Side-chain changes in a minibinder for a GreA/GreB family elongation factor

The target is a GreA/GreB family transcription elongation factor from Flavobacteriia, or possibly one domain of it.

Target sequence: MKYPRIILDKKEYELIKALIHPISESTSLMNSCISRLREELKTAELFTNGADFPQDVIRLNSIVDVNTPFGIMKIQLVLPENSNSEQKRISILTPMGSALIGYAEKDKIMWEFPNGTHEVEILKVSHSQF

The starting minibinder, 68 residues long: QRVWPFPSREELEEIARRLARVNPEAYRRFMAEFGEAALYLSAMFGIYDPLVALAHLRELKRRREARQ

Computed backbone of the complex, before any changes:
């Protein structure tokens, strides 16, 4: 982990915190992922000035190349209302989305499967312009 | 620590039921072609349309085979 804790823009942190506060319709896996995200939000490093925000950190609307057991996927991390799995616009309220937010390029996420632990690596972070 | 939680058997069965409900024929092809491991992709990315999941898995497989 490049940074000791996740890094978030302050406005995005408030939005994410409000979004996950009323979670009640998820599967058990999604509940565990949201609980983990809540825990990481408690110690998140917050940036109020966008010019100072690290360019290698995943934020809302970031485009991320992830190396998975299935191959390399290029996804965009979005709010749920903007999700489209066909276009690889992946909600932050998915297991992958909740694990990626606030993490950096070259970070590795260990994924546990029945046949052993597999690695998901963040290969590249790009930011779309709005 | 960055250890991602493991889908339980019950969670995988619920994902499988949802995929089968959305499109039974695509779900059968999905499972026949990629097996249970493909449910992990649906779980990881929140993909609950089996045609979409199948298309992504086929594209990933095609790119690996055509890598020149």
């Amino acid at each position: 982990m490049k940074y000791p804790r996740i890094i978030l823009d302050k406005k995005e942190y408030e939005l994410i915190k409000a979004l996950i506060h009323p979670i009640s319709e998820s599967t058990s896996l999604m509940n565990s992922c949201i609980s983990r995200l809540r825990e990481e939000l408690k110690t998140a490093e917050l940036f109020t000035n966008g010019a100072d925000f690290p360019q290698d950190v995943i934020r809302l609307n970031s485009i991320v190349d992830v190396n998975t057991p299935f191959g390399i996927m290029k996804i965009q991390l979005v709010l749920p209302e903007n999700s489209n799995s066909e276009q690889k616009r992946i909600s932050i309220l998915t297991p992958m989305g909740s694990a990626l937010i606030g993490y950096a390029e070259k970070d590795k996420i260990m994924w546990e499967f029945p046949n052993g632990t597999h690695e998901v690596e963040i290969l590249k972070v790009s930011h779309s312009q709005f | 620590q960055r250890v991602w939680p493991f889908p339980s058997r019950e969670e995988l069965e619920e994902i499988a039921r949802r995929l089968a409900r959305v499109n039974p024929e695509a779900y059968r092809r999905f499972m026949a072609e990629f097996g249970e491991a493909a449910l992990y992709l649906s779980a990881m990315f929140g993909i609950y349309d089996p045609l979409v999941a199948l298309a992504h898995l086929r594209e990933l497989k095609r790119r690996r085979e055509a890598r020149q």

The target's site spans helical residues such as L29, R36 and M96, strands carrying M73 and I109 to F113, and loops carrying F70 and S85. The binder meets it with an N-terminal loop and helices 1, 3 and 4. All structures and binding effects here are computed estimates that await experimental confirmation.

Below, residues named by letter and number, such as F70, are the target's, while numbered positions are the binder's. Each variant is built on the running best, and its changes are kept only if predicted binding improves.

On the binder, E at position 11 hydrogen-bonds to the backbone of S28 and L29, and H at position 56 to that of S85. Do E to D at position 11 and H to F at position 56 make a better or a worse binder? A worse one, by prediction. Aspartate keeps both backbone bonds, whereas phenylalanine lies against M73 and K88 and cannot bond to S85, which may be the cost.

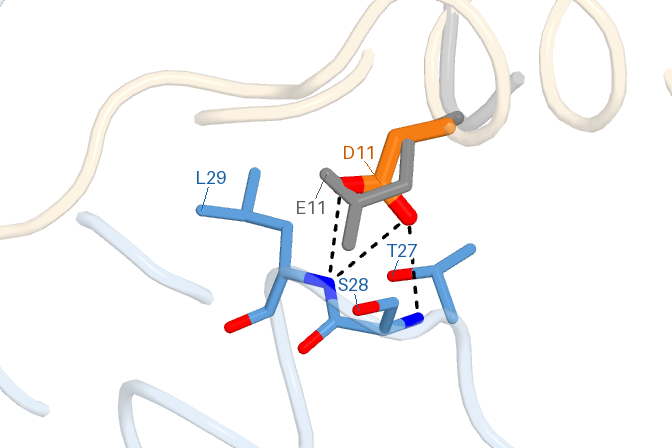
E to D at position 11 beside T27, S28 and L29, with the old side chain gray, the new one orange and target residues blue. These views use one predicted model apiece and draw its polar contacts as dashes; some don't hold up in repeat predictions, and the text doesn't count them.

Position 6 rests on E112, F113 and P114, position 43 grazes L29 and P95, and position 63 holds a positive charge near K88. Tighter or looser binding after F to L at position 6, A to L at position 43 and R to Q at position 63? Tighter, as modelled, so this becomes the running best. Position 6 keeps its partners, the leucine at position 43 reaches L29, and glutamine bonds to the I72 backbone. Added packing and reduced repulsion could both contribute.

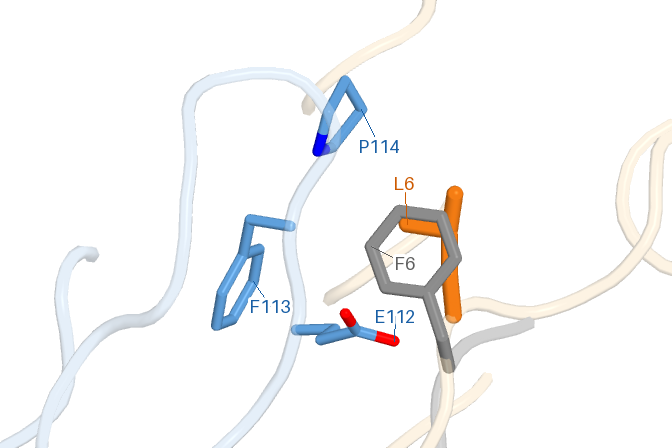
F to L at position 6, with E112, F113 and P114.

Position 41 in helix 3 leans on F70, which position 57 in helix 4 only brushes. With L to N at position 41 and L to F at position 57, does the variant bind more tightly or more loosely than the running best? Far more loosely, the prediction says. Both new residues touch F70, but position 56 loses its bond to S85. Polar asparagine probably suits the aromatic ring poorly, and the added phenylalanine may displace helix 4.

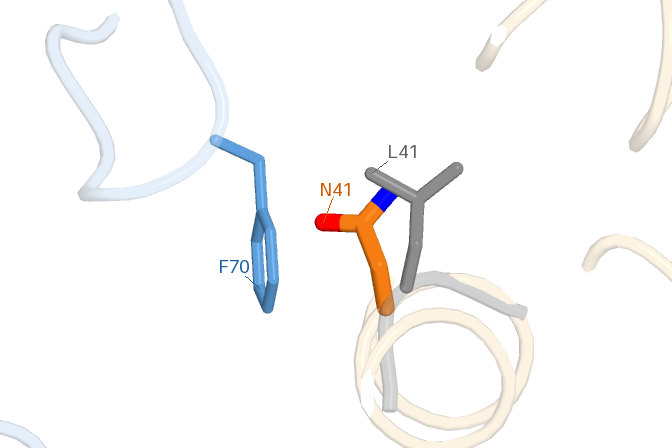
L to N at position 41, with F70.

Position 11 hydrogen-bonds to T27, S28 and L29, and position 43 touches L29. What would you anticipate from E to M at position 11 and L to I at position 43? Essentially no change in predicted binding. Methionine gives up the bonds but lies against S28 and L29, and isoleucine still meets L29, so nonpolar contact may suffice here.

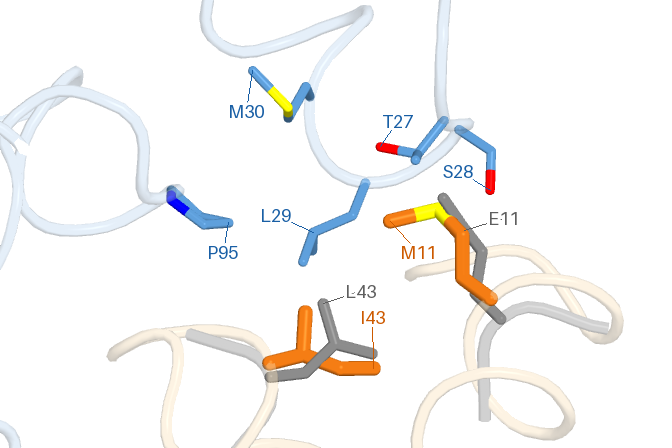
E to M at position 11 and L to I at position 43, with T27, S28, L29 and P95.

Position 4 sits among R36, A99, I109 and W111, while position 41 contacts F70. Do W to M at position 4 and L to F at position 41 give a better or a worse binder? A better one is predicted, and both changes carry forward. Methionine fits against C33, A99 and W111, retaining the backbone bonds to M110 and E112. Phenylalanine spans F70 and M73, plausibly covering that hydrophobic patch more fully, though either change could be responsible.

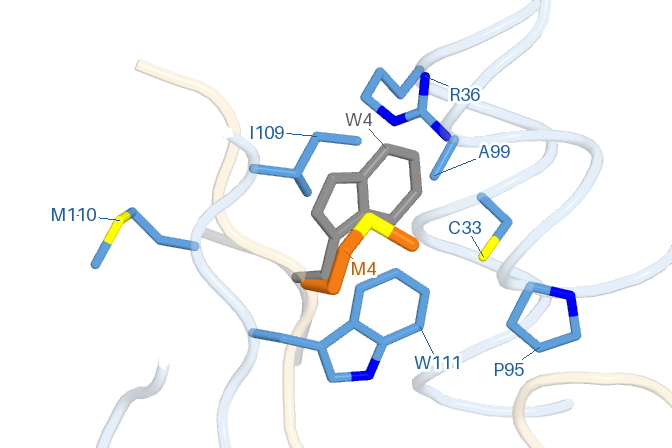
W to M at position 4, with C33, R36, A99, I109 and W111.

Position 4 now touches C33, A99 and W111, and position 41 touches F70 and M73. Tighter or looser after M to W at position 4 and F to Y at position 41? Looser, by computation. Both rings keep those partners and tryptophan adds R36 and I109, but position 2 loses its hold on A99, Y103 and M110. Tryptophan may crowd its neighbour, or the tyrosine hydroxyl may be awkward to bury.

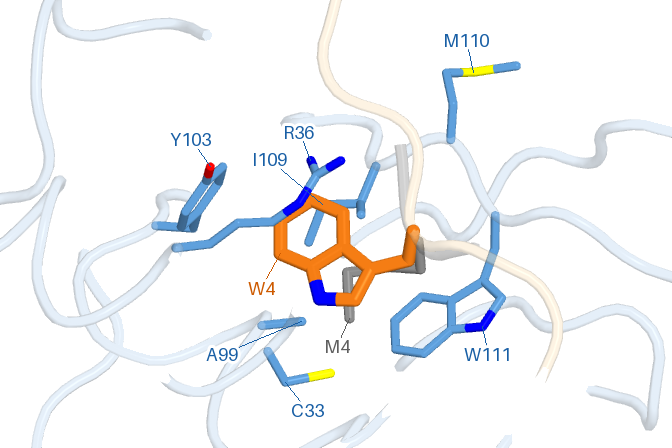
M to W at position 4, with C33, R36, A99, Y103 and W111.

Position 1 skims K108 and M110, position 40 lies on F113 and P114, and position 60 covers F70, G71 and M73. With Q to R at position 1, Y to R at position 40 and L to Y at position 60, does the variant bind more tightly or more loosely? More loosely, as modelled. Position 1 remains peripheral and position 40 keeps its partners, but the new tyrosine meets only M73. Losing a ring beside F113 or fitting poorly beside F70 could explain it.

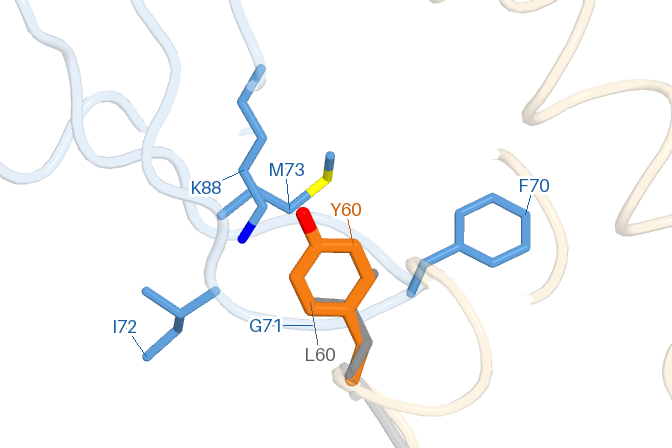
L to Y at position 60, with F70, G71 and M73.

The backbone at position 8 bonds to S28, position 40 contacts F113 and P114, and position 52 contacts S85 and E86. What would you expect from S to T at position 8, Y to I at position 40 and V to G at position 52? A predicted decline. Isoleucine keeps both partners, but threonine and glycine make no lasting contact. Glycine may also destabilize helix 4, and isoleucine may be a poor substitute for a flat ring.

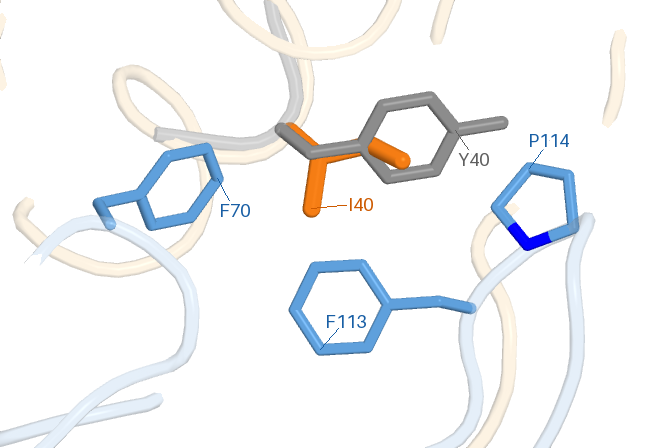
Y to I at position 40, with F70, F113 and P114.

Position 3 lies along M110 and E112, and position 45 nestles among M73, I90 and M96. Is the binder better or worse with V to K at position 3 and F to N at position 45? Much worse, by prediction. Lysine forms a salt bridge with E112, while asparagine keeps the same three hydrophobic neighbours. Burying a small polar amide there is the likelier problem.

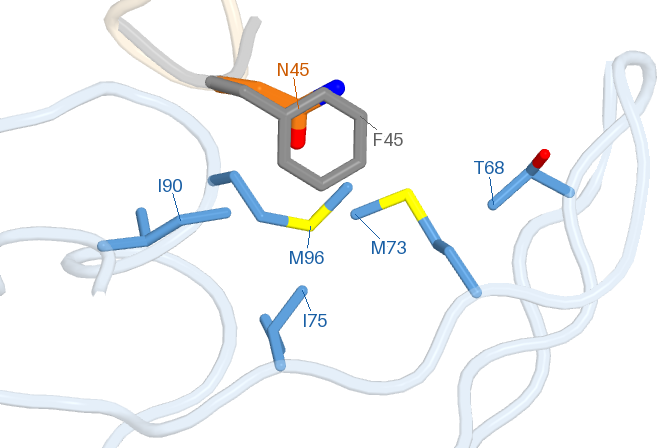
F to N at position 45, with M73, I75, I90 and M96.

Position 2 makes a salt bridge with E40 and bonds to A99, Y103 and M110, while position 60 rests on F70, G71 and M73. Tighter or looser after R to Q at position 2 and L to S at position 60? Neither, really, in the prediction. Glutamine nearly leaves the target, but serine hydrogen-bonds to the F70 backbone and pairs its own backbone with I72. The gain may offset the loss.

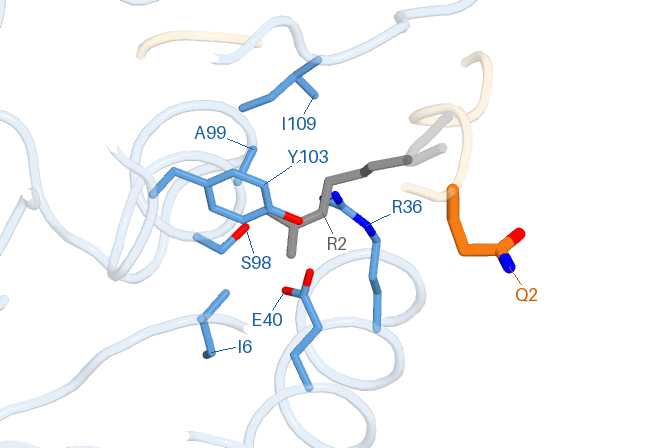
R to Q at position 2, with R36, E40, A99 and Y103.

Position 4 contacts C33, A99 and W111, and position 6 contacts E112, F113 and P114. With M to L at position 4 and L to K at position 6, does the variant hold more tightly or more loosely? Neither; it is expected to bind about as well. Leucine settles against A99, I109 and W111, while lysine retains only E112. Both changes may be tolerated, or their effects may cancel.

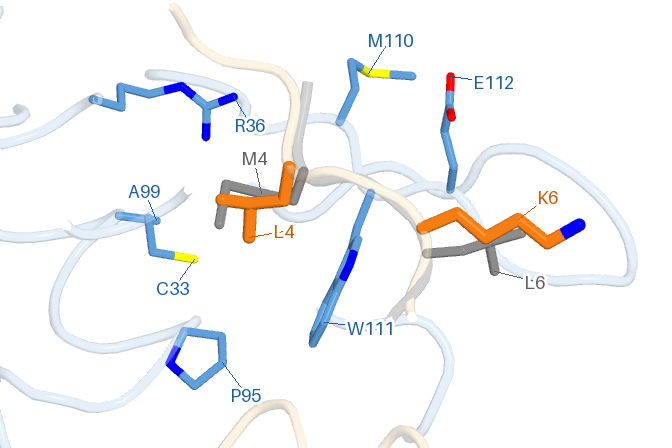
M to L at position 4 and L to K at position 6, with A99, W111 and E112.

Position 3 touches M110 and E112, position 11 bonds along T27 to M30, and position 41 bridges F70 and M73. What would you anticipate from V to K at position 3, E to M at position 11 and F to V at position 41? A decline in computed binding. Lysine pairs with E112, methionine drops the hydrogen bonds, and valine falls short of M73. Since methionine was tolerated earlier, the shrunken side chain at position 41 is a reasonable suspect.

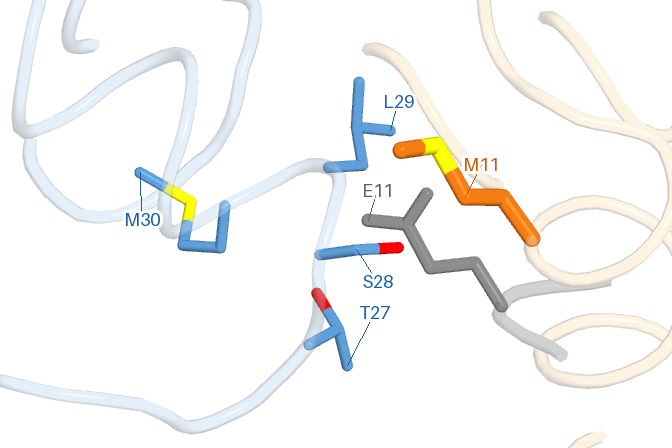
E to M at position 11, with T27, S28, L29 and M30.

Position 8 bonds to S28 through its backbone, beside the network that position 11 makes with T27 to M30. Do S to T at position 8 and E to D at position 11 make a better or a worse binder? Neither; predicted binding stays comparable. Threonine just grazes T27, and aspartate touches S28 and still bonds to the L29 backbone. This tolerance suggests that position 56 caused the first variant's decline.

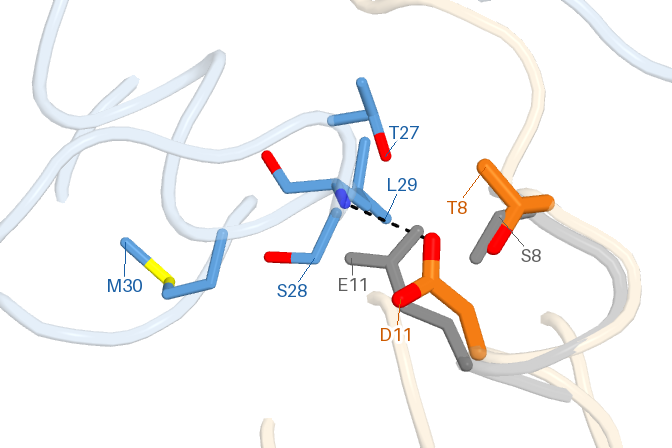
E to D at position 11 and S to T at position 8, with T27 through M30.

Position 3 rests on M110 and E112, and position 4 on C33, A99 and W111. Tighter or looser after V to K at position 3 and M to L at position 4? Tighter, by prediction, making this the running best. Lysine forms a salt bridge with E112, and leucine lodges among P95, M96, I109 and W111 with the backbone pairing intact. Each change appeared before without a gain, so perhaps accompanying changes masked a benefit, or the two work together.

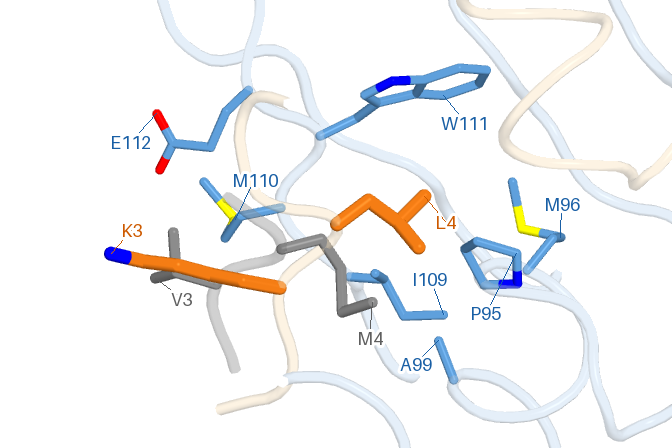
M to L at position 4 and V to K at position 3, with P95, M96, W111 and E112.

Position 3 now pairs with E112, position 4 occupies the pocket beside W111, and position 52 touches S85 and E86. With K to L at position 3, L to K at position 4 and V to Y at position 52, does the variant bind more tightly or more loosely? More loosely, as computed. Tyrosine gains a bond to E86, but the salt bridge disappears and lysine enters a largely nonpolar pocket near R36. Charge burial and repulsion probably contribute.

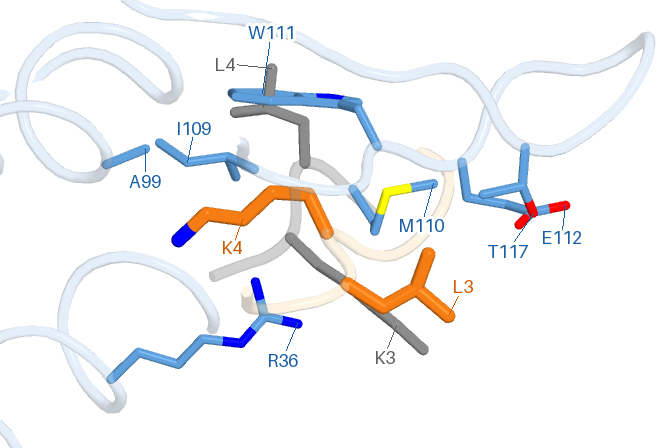
L to K at position 4 and K to L at position 3, with R36, W111 and E112.

Position 47 touches S85, and position 56 bonds to that residue's backbone while contacting E86 and K88. What would you expect from I to G at position 47 and H to F at position 56? Weaker predicted binding. Glycine loses S85, and phenylalanine lies against I75, K88 and I90. The new nonpolar contacts apparently do not make up for releasing the S85 loop.

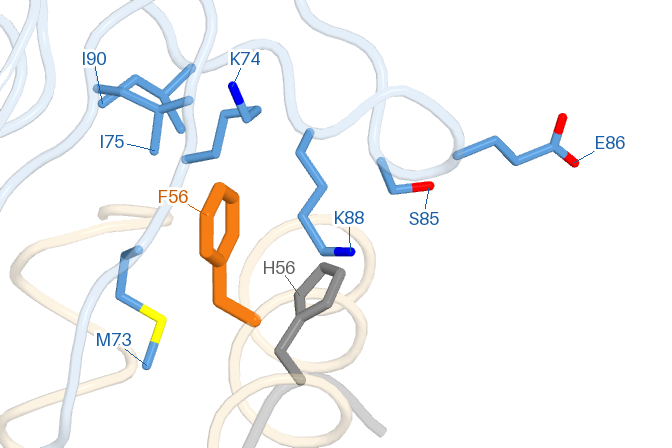
H to F at position 56, with I75, S85, E86, K88 and I90.

Position 4 sits among P95, M96, I109 and W111, position 11 bonds along T27 to L29, and position 43 meets L29. Is the binder better or worse with L to E at position 4, E to D at position 11 and L to P at position 43? Far worse, by prediction. The complex cannot be modelled reliably, so contacts offer no explanation. Aspartate was tolerated before, which points toward a buried charge at position 4 or proline disrupting helix 3.

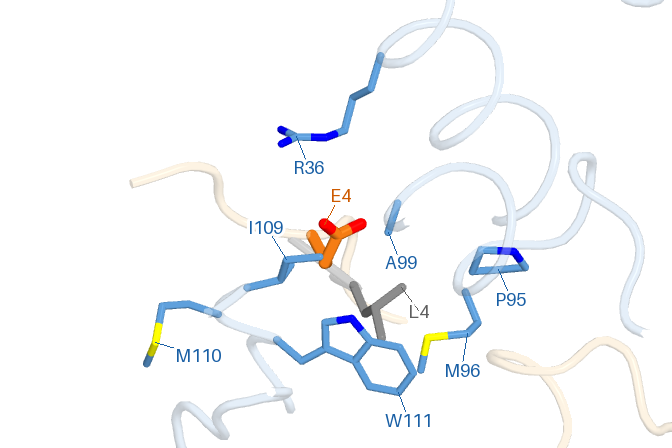
L to E at position 4, with P95, M96, I109 and W111.

Position 2 engages R36, E40, A99 and Y103, position 57 touches F70, and position 64 bonds to the F70 backbone. Tighter or looser after R to Y at position 2, L to T at position 57 and R to T at position 64? Looser, as modelled. Tyrosine contacts R36, A99 and I109 but has no salt bridge, both threonines disengage, and position 63 loses I72. Since losing arginine at position 2 was tolerated before, the weakened grip of helix 4 may matter more.

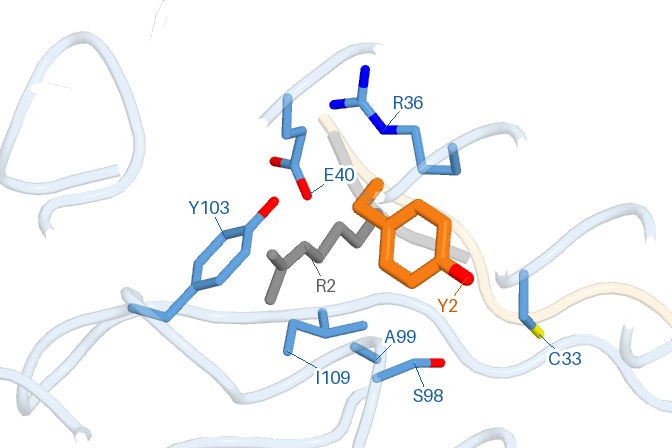
R to Y at position 2, with R36, E40, A99, Y103 and I109.

The best design overall is predicted to bind far better than the start. It carries V to K at position 3, W to L at position 4, F to L at position 6, L to F at position 41, A to L at position 43 and R to Q at position 63.

Its sequence: QRKLPLPSREELEEIARRLARVNPEAYRRFMAEFGEAALYFSLMFGIYDPLVALAHLRELKRQREARQ

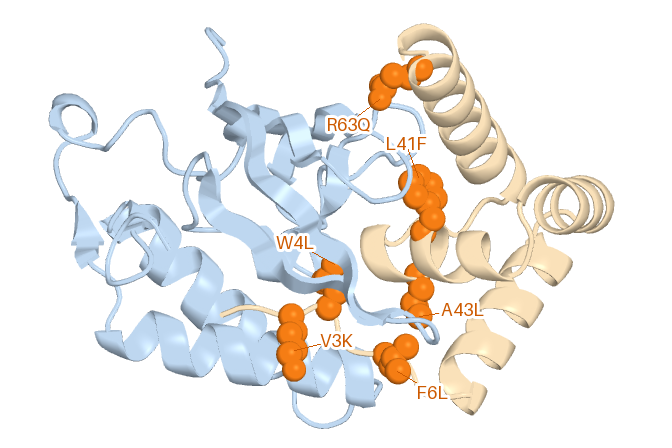
The final complex, with the target pale blue, the binder pale orange and side chains that differ from the start as orange spheres.

Because changes came in groups, preferences at single positions are inferences. The predictions favor an N-terminal loop whose backbone pairs with M110 and E112, with lysine at position 3 facing E112 and leucine at position 4 beside W111. In helix 3 they favor a hydrophobic face: tyrosine at position 40 on F113 and P114, phenylalanine at position 41 across F70 and M73, leucine or isoleucine at position 43 on L29, and phenylalanine at position 45 against I90 and M96. Methionine at position 44, never varied, bonds through its backbone to M96.

In helix 4 they favor histidine at position 56 bonding to S85, leucine at position 57 on F70, and hydrogen-bond donors at positions 63 and 64 for the target's backbone at I72 and F70. Positions 6, 8 and 11 look more forgiving. The predictions disfavor charge at position 4, small or polar residues at positions 41 and 45, proline within helix 3, and glycine where positions 47 and 52 meet the S85 loop.